The target was TusC, a sulfurtransferase complex subunit from Gammaproteobacteria: MKSVLYLIRRPPNTLADETTDLMLVSGVFEQPTSVLFLDDGVYQLVGLENRQSSIKALPTYGISELHVAVESLDKRGLAPDAIDVDVHLTSPEGVRKLIATHDIVLND

The starting design was an 82-residue minibinder: SEEEEEIEEFFRSLKERIESLLSQLDFSDETRRRIERKIDKLFELLEAQPPSDDIPSHFNRLKRVFKFIIDFLKELAKNDQQ

Structure prediction before any mutation:
Amino acid sequence: MKSVLYLIRRPPNTLADETTDLMLVSGVFEQPTSVLFLDDGVYQLVGLENRQSSIKALPTYGISELHVAVESLDKRGLAPDAIDVDVHLTSPEGVRKLIATHDIVLND
Amino acid sequence: SEEEEEIEEFFRSLKERIESLLSQLDFSDETRRRIERKIDKLFELLEAQPPSDDIPSHFNRLKRVFKFIIDFLKELAKNDQQ
């Protein structure tokens, strides 16, 4: 089954919840799935206790490759300890490698 | 209530459709049952979310997730035919 990388660039919004539901379904069918939060998408990783979000459930469904672009955090003044879920802090080189090593790359 | 019974019947009908589509794919019985258990657990997770006064919103999310599952299965069947 082909690997999928989700690029999450948008801040919290109604469509982001639908995208998270799609990720959960990808995990149900055991599709190799990674998620990279970058640009304004990094805002989806903070304040989770104040929102109904299933991002924290992703590892339970086999989606444990969660990444956040460090450059995107830095540009927005967000400290890694503000992130409510376990993620890999990913360098610009790591971002390029993620994109290059997945069969399918989906943008939100 | 009658609304709750109609909602349950709707989801039961969708679950039956998912099981039918799964049986049409080239999965072993073990793999199919594993996927079915994961689907059940996913709906349990979604149903365990805090209740809200907006029942249509909760119902719409469950309906959306069923649609995503059906679409995923249709894509698998399409790729198997190529």
């Amino acid at each position: 089954m082909k690997s999928v990388l989700y690029l999450i660039r948008r801040p919290p919004n109604t469509l982001a919840d639908e995208t998270t539901d799609l990720m959960l379904v990808s995990g149900v069918f055991e599709q190799p799935t990674s998620v990279l939060f970058l640009d304004d998408g990094v805002y989806q990783l903070v304040g989770l206790e104040n929102r109904q979000s299933s991002i924290k459930a992703l590892p339970t469904y086999g989606i444990s490759e969660l990444h956040v672009a460090v450059e995107s955090l830095d540009k927005r003044g967000l400290a890694p300890d503000a992130i409510d879920v376990d993620v890999h802090l990913t360098s610009p080189e790591g971002v390029r490698k993620l994109i290059a090593t997945h069969d399918i790359v989906l943008n939100d | 209530s009658e609304e709750e019974e109609e909602i349950e019947e709707f989801f039961r009908s969708l679950k039956e459709r998912i099981e039918s589509l799964l049986s049409q794919l080239d999965f072993s019985d073990e793999t199919r049952r594993r996927i079915e258990r994961k689907i059940d657990k996913l709906f349990e997770l979604l149903e365990a979310q805090p209740p809200s006064d907006d029942i249509p919103s909760h119902f719409n999310r469950l309906k959306r997730v069923f649609k995503f599952i059906i679409d995923f299965l249709k894509e698998l069947a399409k790729n198997d035919q190529q």

The site on TusC centered on a helix with an acidic end (Asp17, Glu18, Asp21) and a hydrophobic stretch (Leu22, Leu24, Val25, Val28, Phe29), followed by Glu30 and Gln31 in a loop. The target's Gln52, Ser54, Ala57 and Tyr61 lay alongside. The binder covered this surface with its second and third helices.

Each mutant was built on the current lead, the best design up to that point, and compared with it. All structures and binding effects here are computed estimates that only experiments could confirm.

## Mutant 1: positions 65 and 69

In the binder's third helix, the changes were valine 65 to isoleucine and isoleucine 69 to glutamate. Val65 had rested against the target's Asp21, and Ile69 against its Val25 and Phe29. The pair was predicted to diminish binding sharply, and no reliable complex emerged. A charge on that hydrophobic patch was a plausible cause, though neither change was isolated.

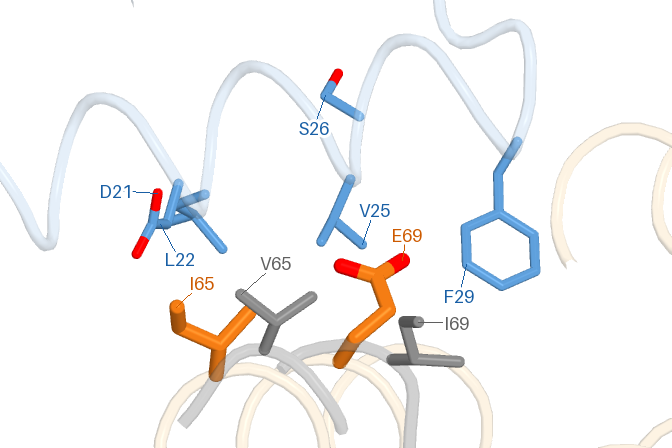
Isoleucine 69 to glutamate and valine 65 to isoleucine, overlaid on the earlier pose, with old side chains gray, new ones orange, and target residues including Asp21, Val25 and Phe29 blue. These views use one predicted model apiece and draw its polar contacts as dashes; the description keeps to bonds found in a majority of the models.

## Mutant 2: positions 41, 61 and 68

This mutant combined lysine 41 to tyrosine, arginine 61 to lysine and phenylalanine 68 to tyrosine. Lys41 had made a backbone hydrogen bond with target Tyr61, Arg61 had bonded to target Asp21 and Ser54, and Phe68 had covered target Glu18, Asp21, Leu22 and Val25. It came out far behind in the prediction, with no dependable placement. Disturbed polar bonds or a buried hydroxyl at 68 could have contributed.

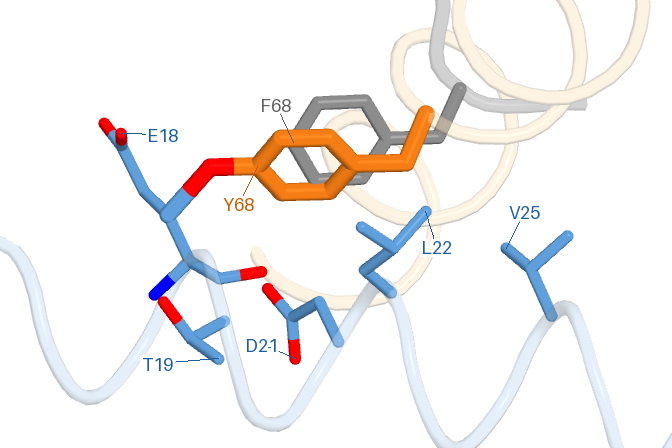
Phenylalanine 68 to tyrosine beside target Glu18, Asp21, Leu22 and Val25.

## Mutant 3: positions 34 and 50

Arginine 34 to leucine came with proline 50 to glutamine. Arg34, in the second helix, had formed a salt bridge with target Glu30, while Pro50, in a loop, had touched target Gln52. The changes were expected to hurt binding, and the docking became uncertain. Leucine cannot pair with an acid, which may have been part of the cost.

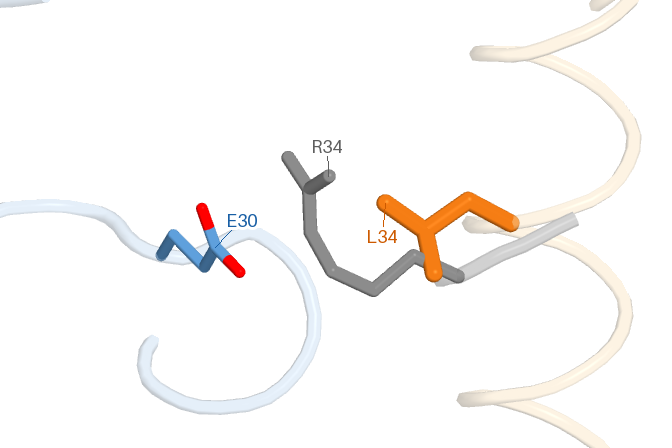
Arginine 34 to leucine near target Glu30.

## Mutant 4: positions 42, 49 and 76

Next were leucine 42 to valine, glutamine 49 to methionine and leucine 76 to phenylalanine. Leu42 had nestled among the target's Leu24, Val28 and Tyr61, whereas Gln49 and Leu76 had only grazed its Gln52 and Met1, respectively. Predicted binding diminished greatly, leaving no trustworthy arrangement. The shorter valine may have underfilled a hydrophobic contact, although the other changes could share the blame.

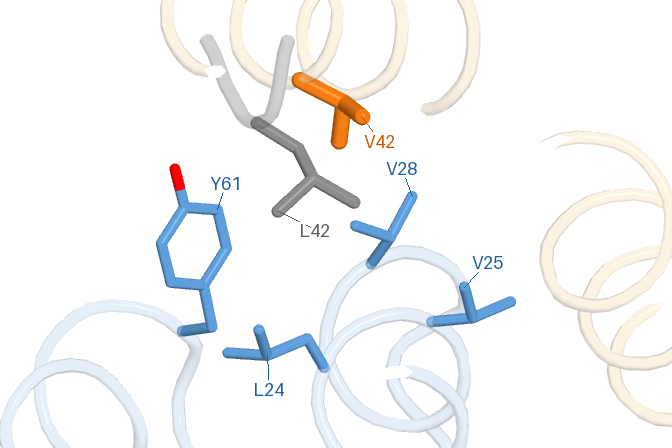
Leucine 42 to valine, overlaid on the earlier pose, with target Leu24, Val25, Val28 and Tyr61.

## Mutant 5: position 50

A single change, proline 50 to threonine, replaced the loop residue lying against target Gln52. It came out ahead in the prediction and became the current lead. Thr50 made no lasting contact with TusC, so the contacts did not explain the gain. Releasing proline's backbone constraint may have let the loop settle differently.

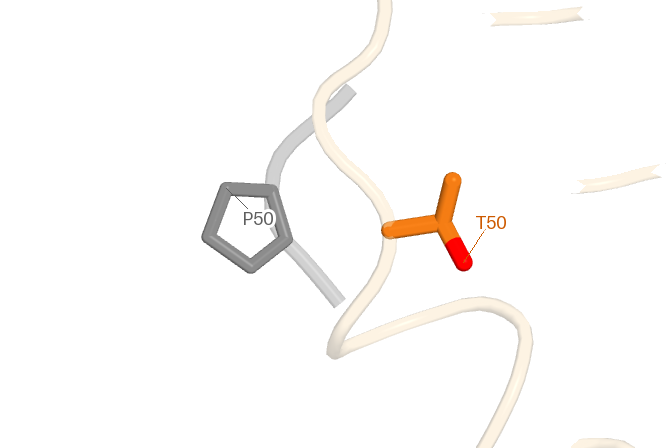
Proline 50 to threonine, with the old binder overlaid on the new pose and no target residue close enough to draw.

## Mutant 6: positions 46 and 72

Here the changes were leucine 46 to lysine and phenylalanine 72 to lysine. Leu46 had brushed the target's Asp21, and Phe72 had leaned on its Met1, Phe29 and Gln31. The pair was predicted to boost binding, and both joined Thr50 in the current lead.

Lys46 formed a salt bridge with target Asp21 and a hydrogen bond with target Ser54, taking over both from the binder's Arg61. Lys72 lay along the target's Val25 and Phe29 and hydrogen-bonded to its Gln31. Lysine's hydrocarbon stem and charged tip probably suited this border between greasy and polar surface, but neither change could be credited separately.

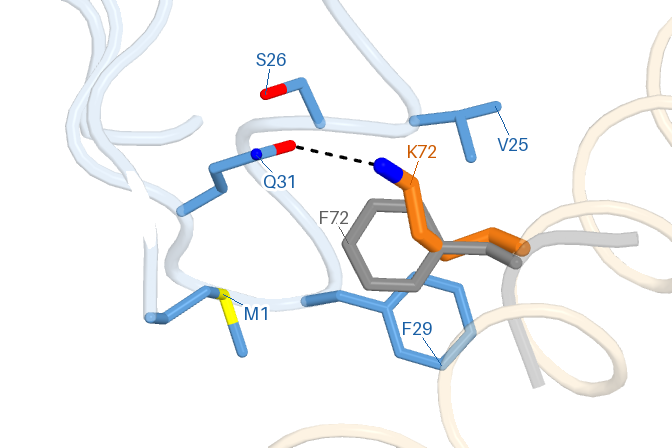
Phenylalanine 72 to lysine among target Met1, Val25, Phe29 and Gln31.

## Mutant 7: positions 5, 69 and 81

Glutamate 5 to leucine and glutamine 81 to alanine accompanied isoleucine 69 to tyrosine. Only Ile69 had steadily touched the target, at Val25 and Phe29. The combination was expected to hurt binding. Tyr69 kept those partners and reached target Ser26 and Gln31, but the binder shifted. Despite some new contacts elsewhere, Leu42 lost target Val28, and Arg64 lost target Glu18 and Asp21. The larger ring may have pushed the helices out of position.

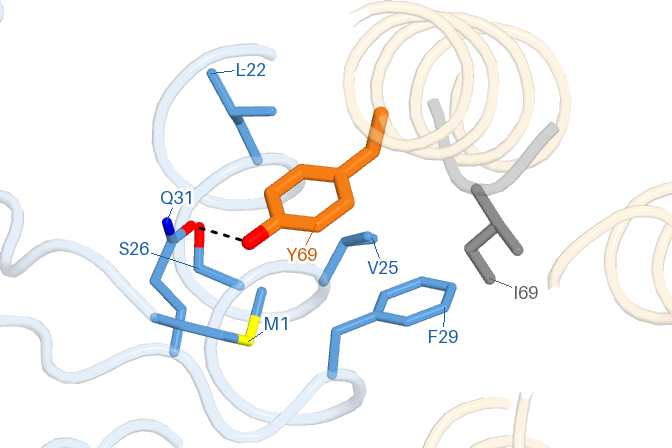
Isoleucine 69 to tyrosine near target Val25, Ser26, Phe29 and Gln31, with the old binder overlaid on the new pose.

## Mutant 8: positions 68 and 76

Phenylalanine 68 to arginine was paired with leucine 76 to glutamine. Phe68 had spanned the target's Glu18, Asp21, Leu22 and Val25, and in the current lead Leu76 met its Phe29. The prediction put this mutant far behind. Arg68 gained a salt bridge to target Glu18, but Gln76 left target Phe29, and Arg64 lost its bridge to target Asp21. The new charge pair apparently could not repay the loss of hydrophobic packing.

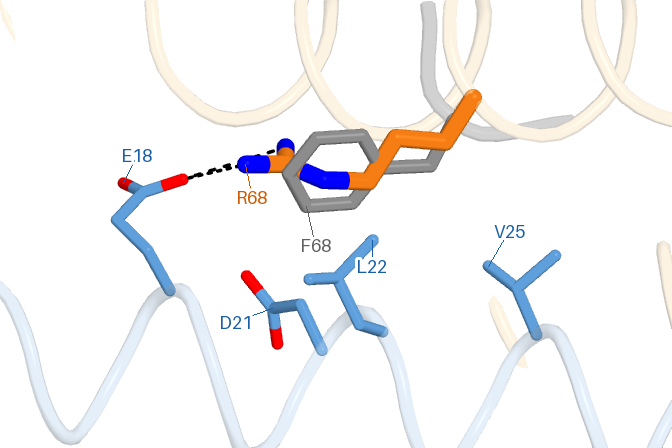
Phenylalanine 68 to arginine against target Glu18, Asp21, Leu22 and Val25.

## Mutant 9: position 69

Isoleucine 69 to tyrosine now appeared alone, replacing the side chain over target Val25 and Phe29. It was predicted to diminish binding. Tyr69 touched target Ser26 and hydrogen-bonded to target Gln31, yet the binder's Leu42 and Arg64 lost the same partners as in mutant 7. Tyrosine was thus enough to cause a setback, probably because its bulk unsettled the surrounding interface.

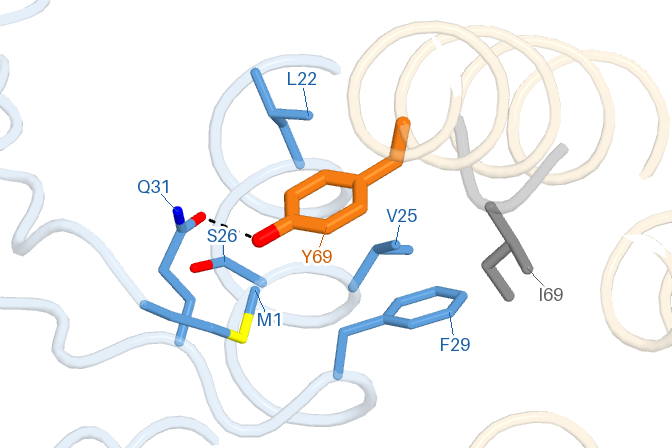
Isoleucine 69 to tyrosine beside target Val25, Ser26, Phe29 and Gln31, with the old binder superimposed on the new pose.

## Mutant 10: position 66

Phenylalanine 66 to isoleucine altered a third-helix residue with no regular target contact. This was expected to hurt binding badly. Ile66 also stayed clear of TusC, while Leu42 lost its hold on target Val28. The contacts explained little, but the ring may have braced the binder's own fold.

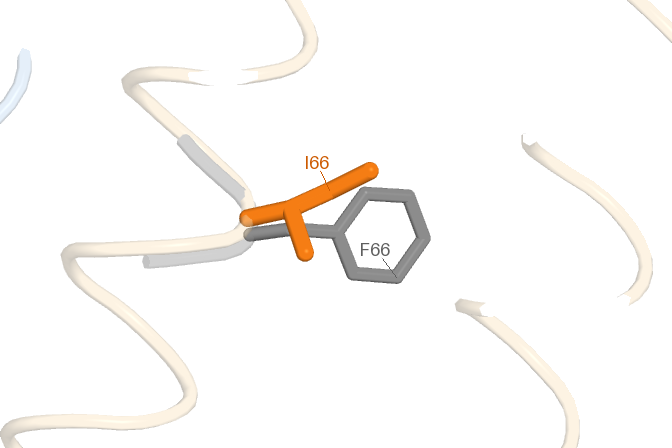
Phenylalanine 66 to isoleucine, with no target residue near enough to show.

## Mutant 11: position 45

The change was leucine 45 to phenylalanine, where Leu45 had skimmed the target's Leu24, Ser54, Ala57 and Tyr61. The mutant came out about level in the prediction and was not kept. Phe45 settled against target Ser54 and Ala57, suggesting that there was room for a ring but little reward for it.

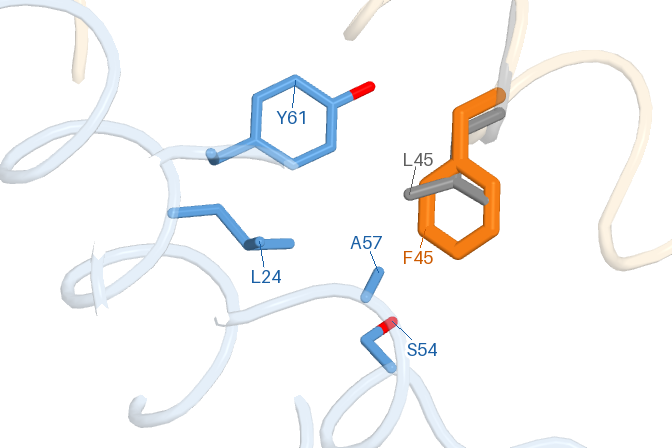
Leucine 45 to phenylalanine facing target Leu24, Ser54, Ala57 and Tyr61.

## Mutant 12: positions 19, 45 and 54

Leucine 45 to phenylalanine returned with glutamate 19 to asparagine and aspartate 54 to asparagine. Leu45 had its light contacts around target Ala57, and neither binder acid had consistently reached TusC. Predicted binding was essentially unchanged, so the current lead stood. Phe45 again met target Ser54 and Ala57, and both asparagines remained off the interface, perhaps explaining the lack of effect.

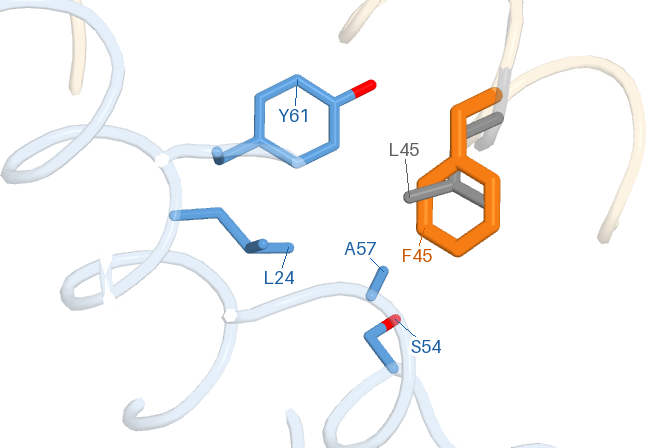
Leucine 45 to phenylalanine with target Leu24, Ser54, Ala57 and Tyr61.

## Mutant 13: positions 35, 64 and 68

This mutant carried isoleucine 35 to valine, arginine 64 to glutamate and phenylalanine 68 to isoleucine. Ile35 had touched target Phe29, Arg64 had paired with target Asp21, and Phe68 had lain across the target helix from Glu18 to Val25. It fell far behind in the prediction, without a credible binding mode. Glutamate facing target acids probably brought repulsion, and the smaller hydrophobic residues may have left gaps.

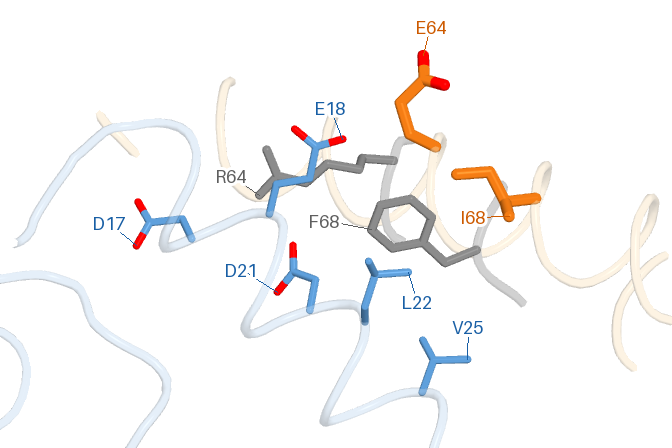
Phenylalanine 68 to isoleucine and arginine 64 to glutamate, overlaid on the earlier pose, near target Asp17, Glu18, Asp21, Leu22 and Val25.

## Mutant 14: positions 38 and 65

Lysine 38 to phenylalanine came with valine 65 to aspartate. Lys38 had rested on the target's Val28 and formed a salt bridge with its Glu30, while Val65 had just reached its Asp21. Together they were predicted to diminish binding severely, and the binder could not be placed with confidence. Removing a charge pair and setting acid beside acid were both plausible causes.

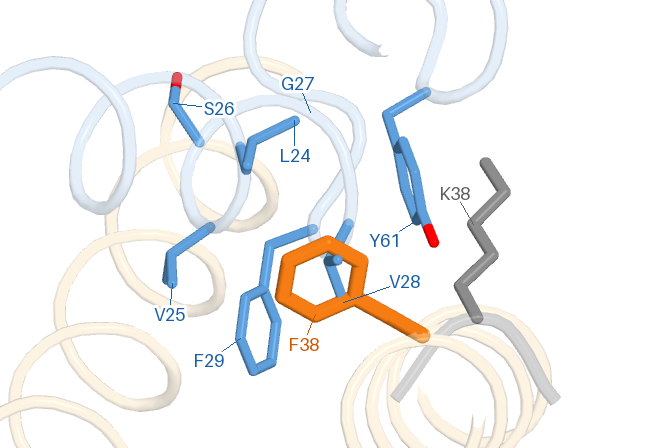
Lysine 38 to phenylalanine, overlaid on the earlier pose, near target Leu24, Val28, Phe29 and Tyr61.

## Mutant 15: position 38

Lysine 38 to valine was the only change, at the residue touching target Val28 and Glu30. It was expected to hurt binding greatly, and no convincing complex formed. Valine has neither lysine's reach nor its charge, so one or both probably mattered here.

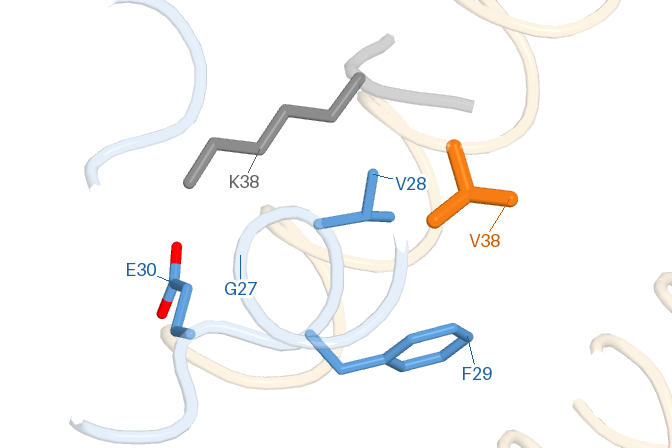
Lysine 38 to valine, overlaid on the earlier pose, beside target Gly27, Val28, Phe29 and Glu30.

## Mutant 16: positions 38 and 68

The changes were lysine 38 to leucine and phenylalanine 68 to tyrosine. Lys38 had engaged target Val28 and Glu30, and Phe68 the patch around target Leu22 and Val25. The mutant landed far behind in the prediction, its orientation unresolved. Leucine could not preserve the salt bridge, and tyrosine's hydroxyl may have fitted poorly, but their effects were inseparable.

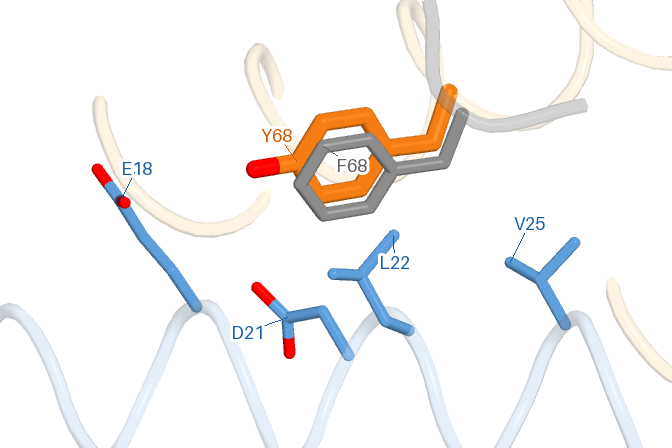
Phenylalanine 68 to tyrosine over target Glu18, Asp21, Leu22 and Val25.

## Mutant 17: position 54

Aspartate 54 to asparagine was tried alone, at a binder loop position with no persistent target contact. It was predicted to diminish binding markedly. Asn54 stayed off the interface, but Arg34 lost its packing against target Glu30, Leu42 left target Val28, and Arg64 lost its bridge to target Asp21. The same change had been tolerated within mutant 12, so the cause remained unclear, and any effect on the loop may have depended on context.

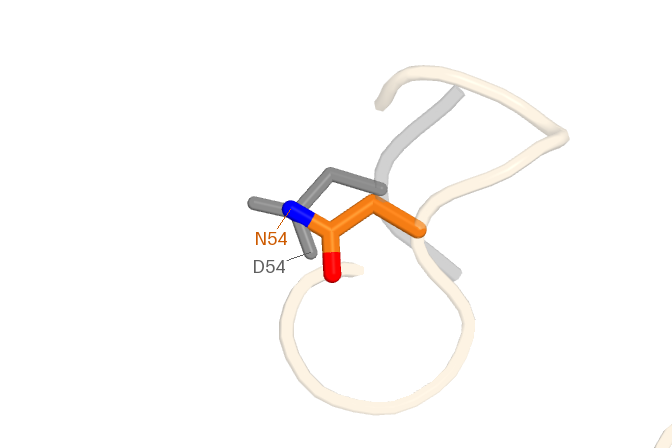
Aspartate 54 to asparagine, with no target residue within drawing distance.

## Mutant 18: positions 38 and 45

Lysine 38 to leucine was combined with leucine 45 to tyrosine. Lys38 had contacted target Val28 and Glu30, and Leu45 had sat loosely near target Ala57 and Tyr61. The pair was expected to hurt binding heavily and yielded no reliable structure of the complex. Since position 45 had accepted a ring before, losing the lysine seemed the likelier cause.

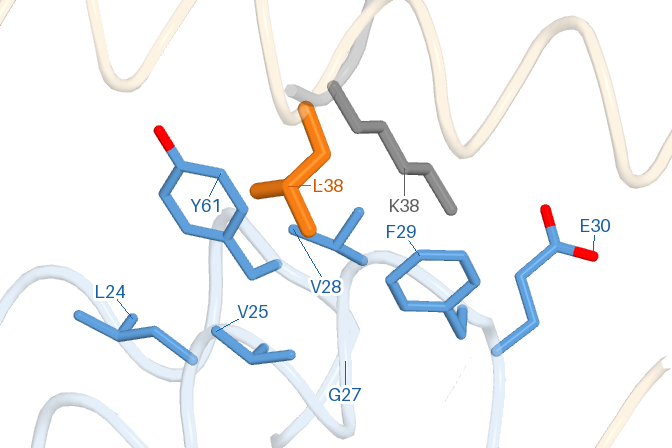
Lysine 38 to leucine, overlaid on the earlier pose, with target residues including Val28, Phe29 and Glu30.

## Mutant 19: positions 60, 65 and 73

The third helix received asparagine 60 to arginine, valine 65 to isoleucine and leucine 73 to isoleucine. Asn60 had lacked a steady target partner, Val65 had grazed target Asp21, and Leu73 had touched target Phe29. This mutant came out ahead in the prediction and became the current lead.

Ile65 sat more firmly against target Asp21, Ile73 kept target Phe29, and Arg60 stayed off the interface. The binder's Leu22 also reached that ring, while Arg34 lost packing against target Glu30 but retained its salt bridge. Subtle repacking may have helped, though no change was isolated. Ile65's presence here also pointed toward Glu69 as the trouble in mutant 1.

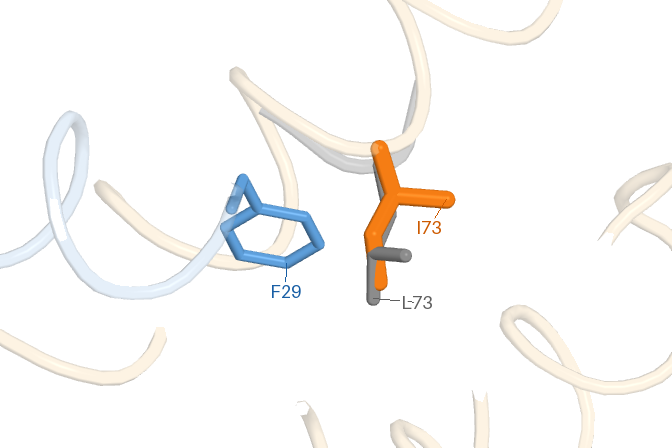
Leucine 73 to isoleucine against target Phe29.

## The resulting design and what TusC favored

Mutant 19 was the best design overall, far ahead of the start in the prediction. It carried proline 50 to threonine, leucine 46 to lysine, phenylalanine 72 to lysine, asparagine 60 to arginine, valine 65 to isoleucine and leucine 73 to isoleucine.

Its sequence was: SEEEEEIEEFFRSLKERIESLLSQLDFSDETRRRIERKIDKLFELKEAQTPSDDIPSHFRRLKRIFKFIIDKIKELAKNDQQ

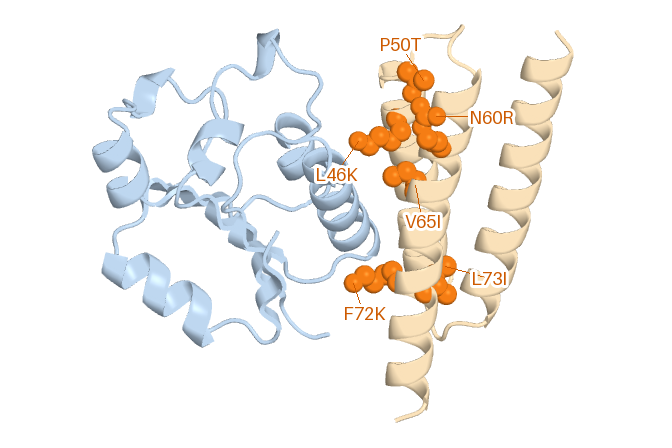
The final complex, with the target pale blue, the binder pale orange and side chains that differ from the start as orange spheres.

The predictions favored a closely fitted hydrophobic center. The binder's Phe68 covered target Leu22 and Val25, its Leu42 sat among target Leu24, Val28 and Tyr61, and its Leu22, Ile35, Ile69, Ile73 and Leu76 surrounded target Phe29. Around that center they favored long, positive side chains: Arg34 and especially Lys38 for target Glu30, Lys46 and Arg64 for target Asp21, and Lys72 for target Gln31. Binder position 45 accepted leucine or phenylalanine, and threonine was preferred to proline at 50.

The predictions disfavored hydrophobic replacements for the binder's Lys38 and a bulky tyrosine at 69. Mutants that replaced Phe68 or put an acid at 64, 65 or 69 also fell far behind, although each carried other changes. The binder's Phe66 and, less certainly, Asp54 were best left alone, even though neither steadily touched TusC.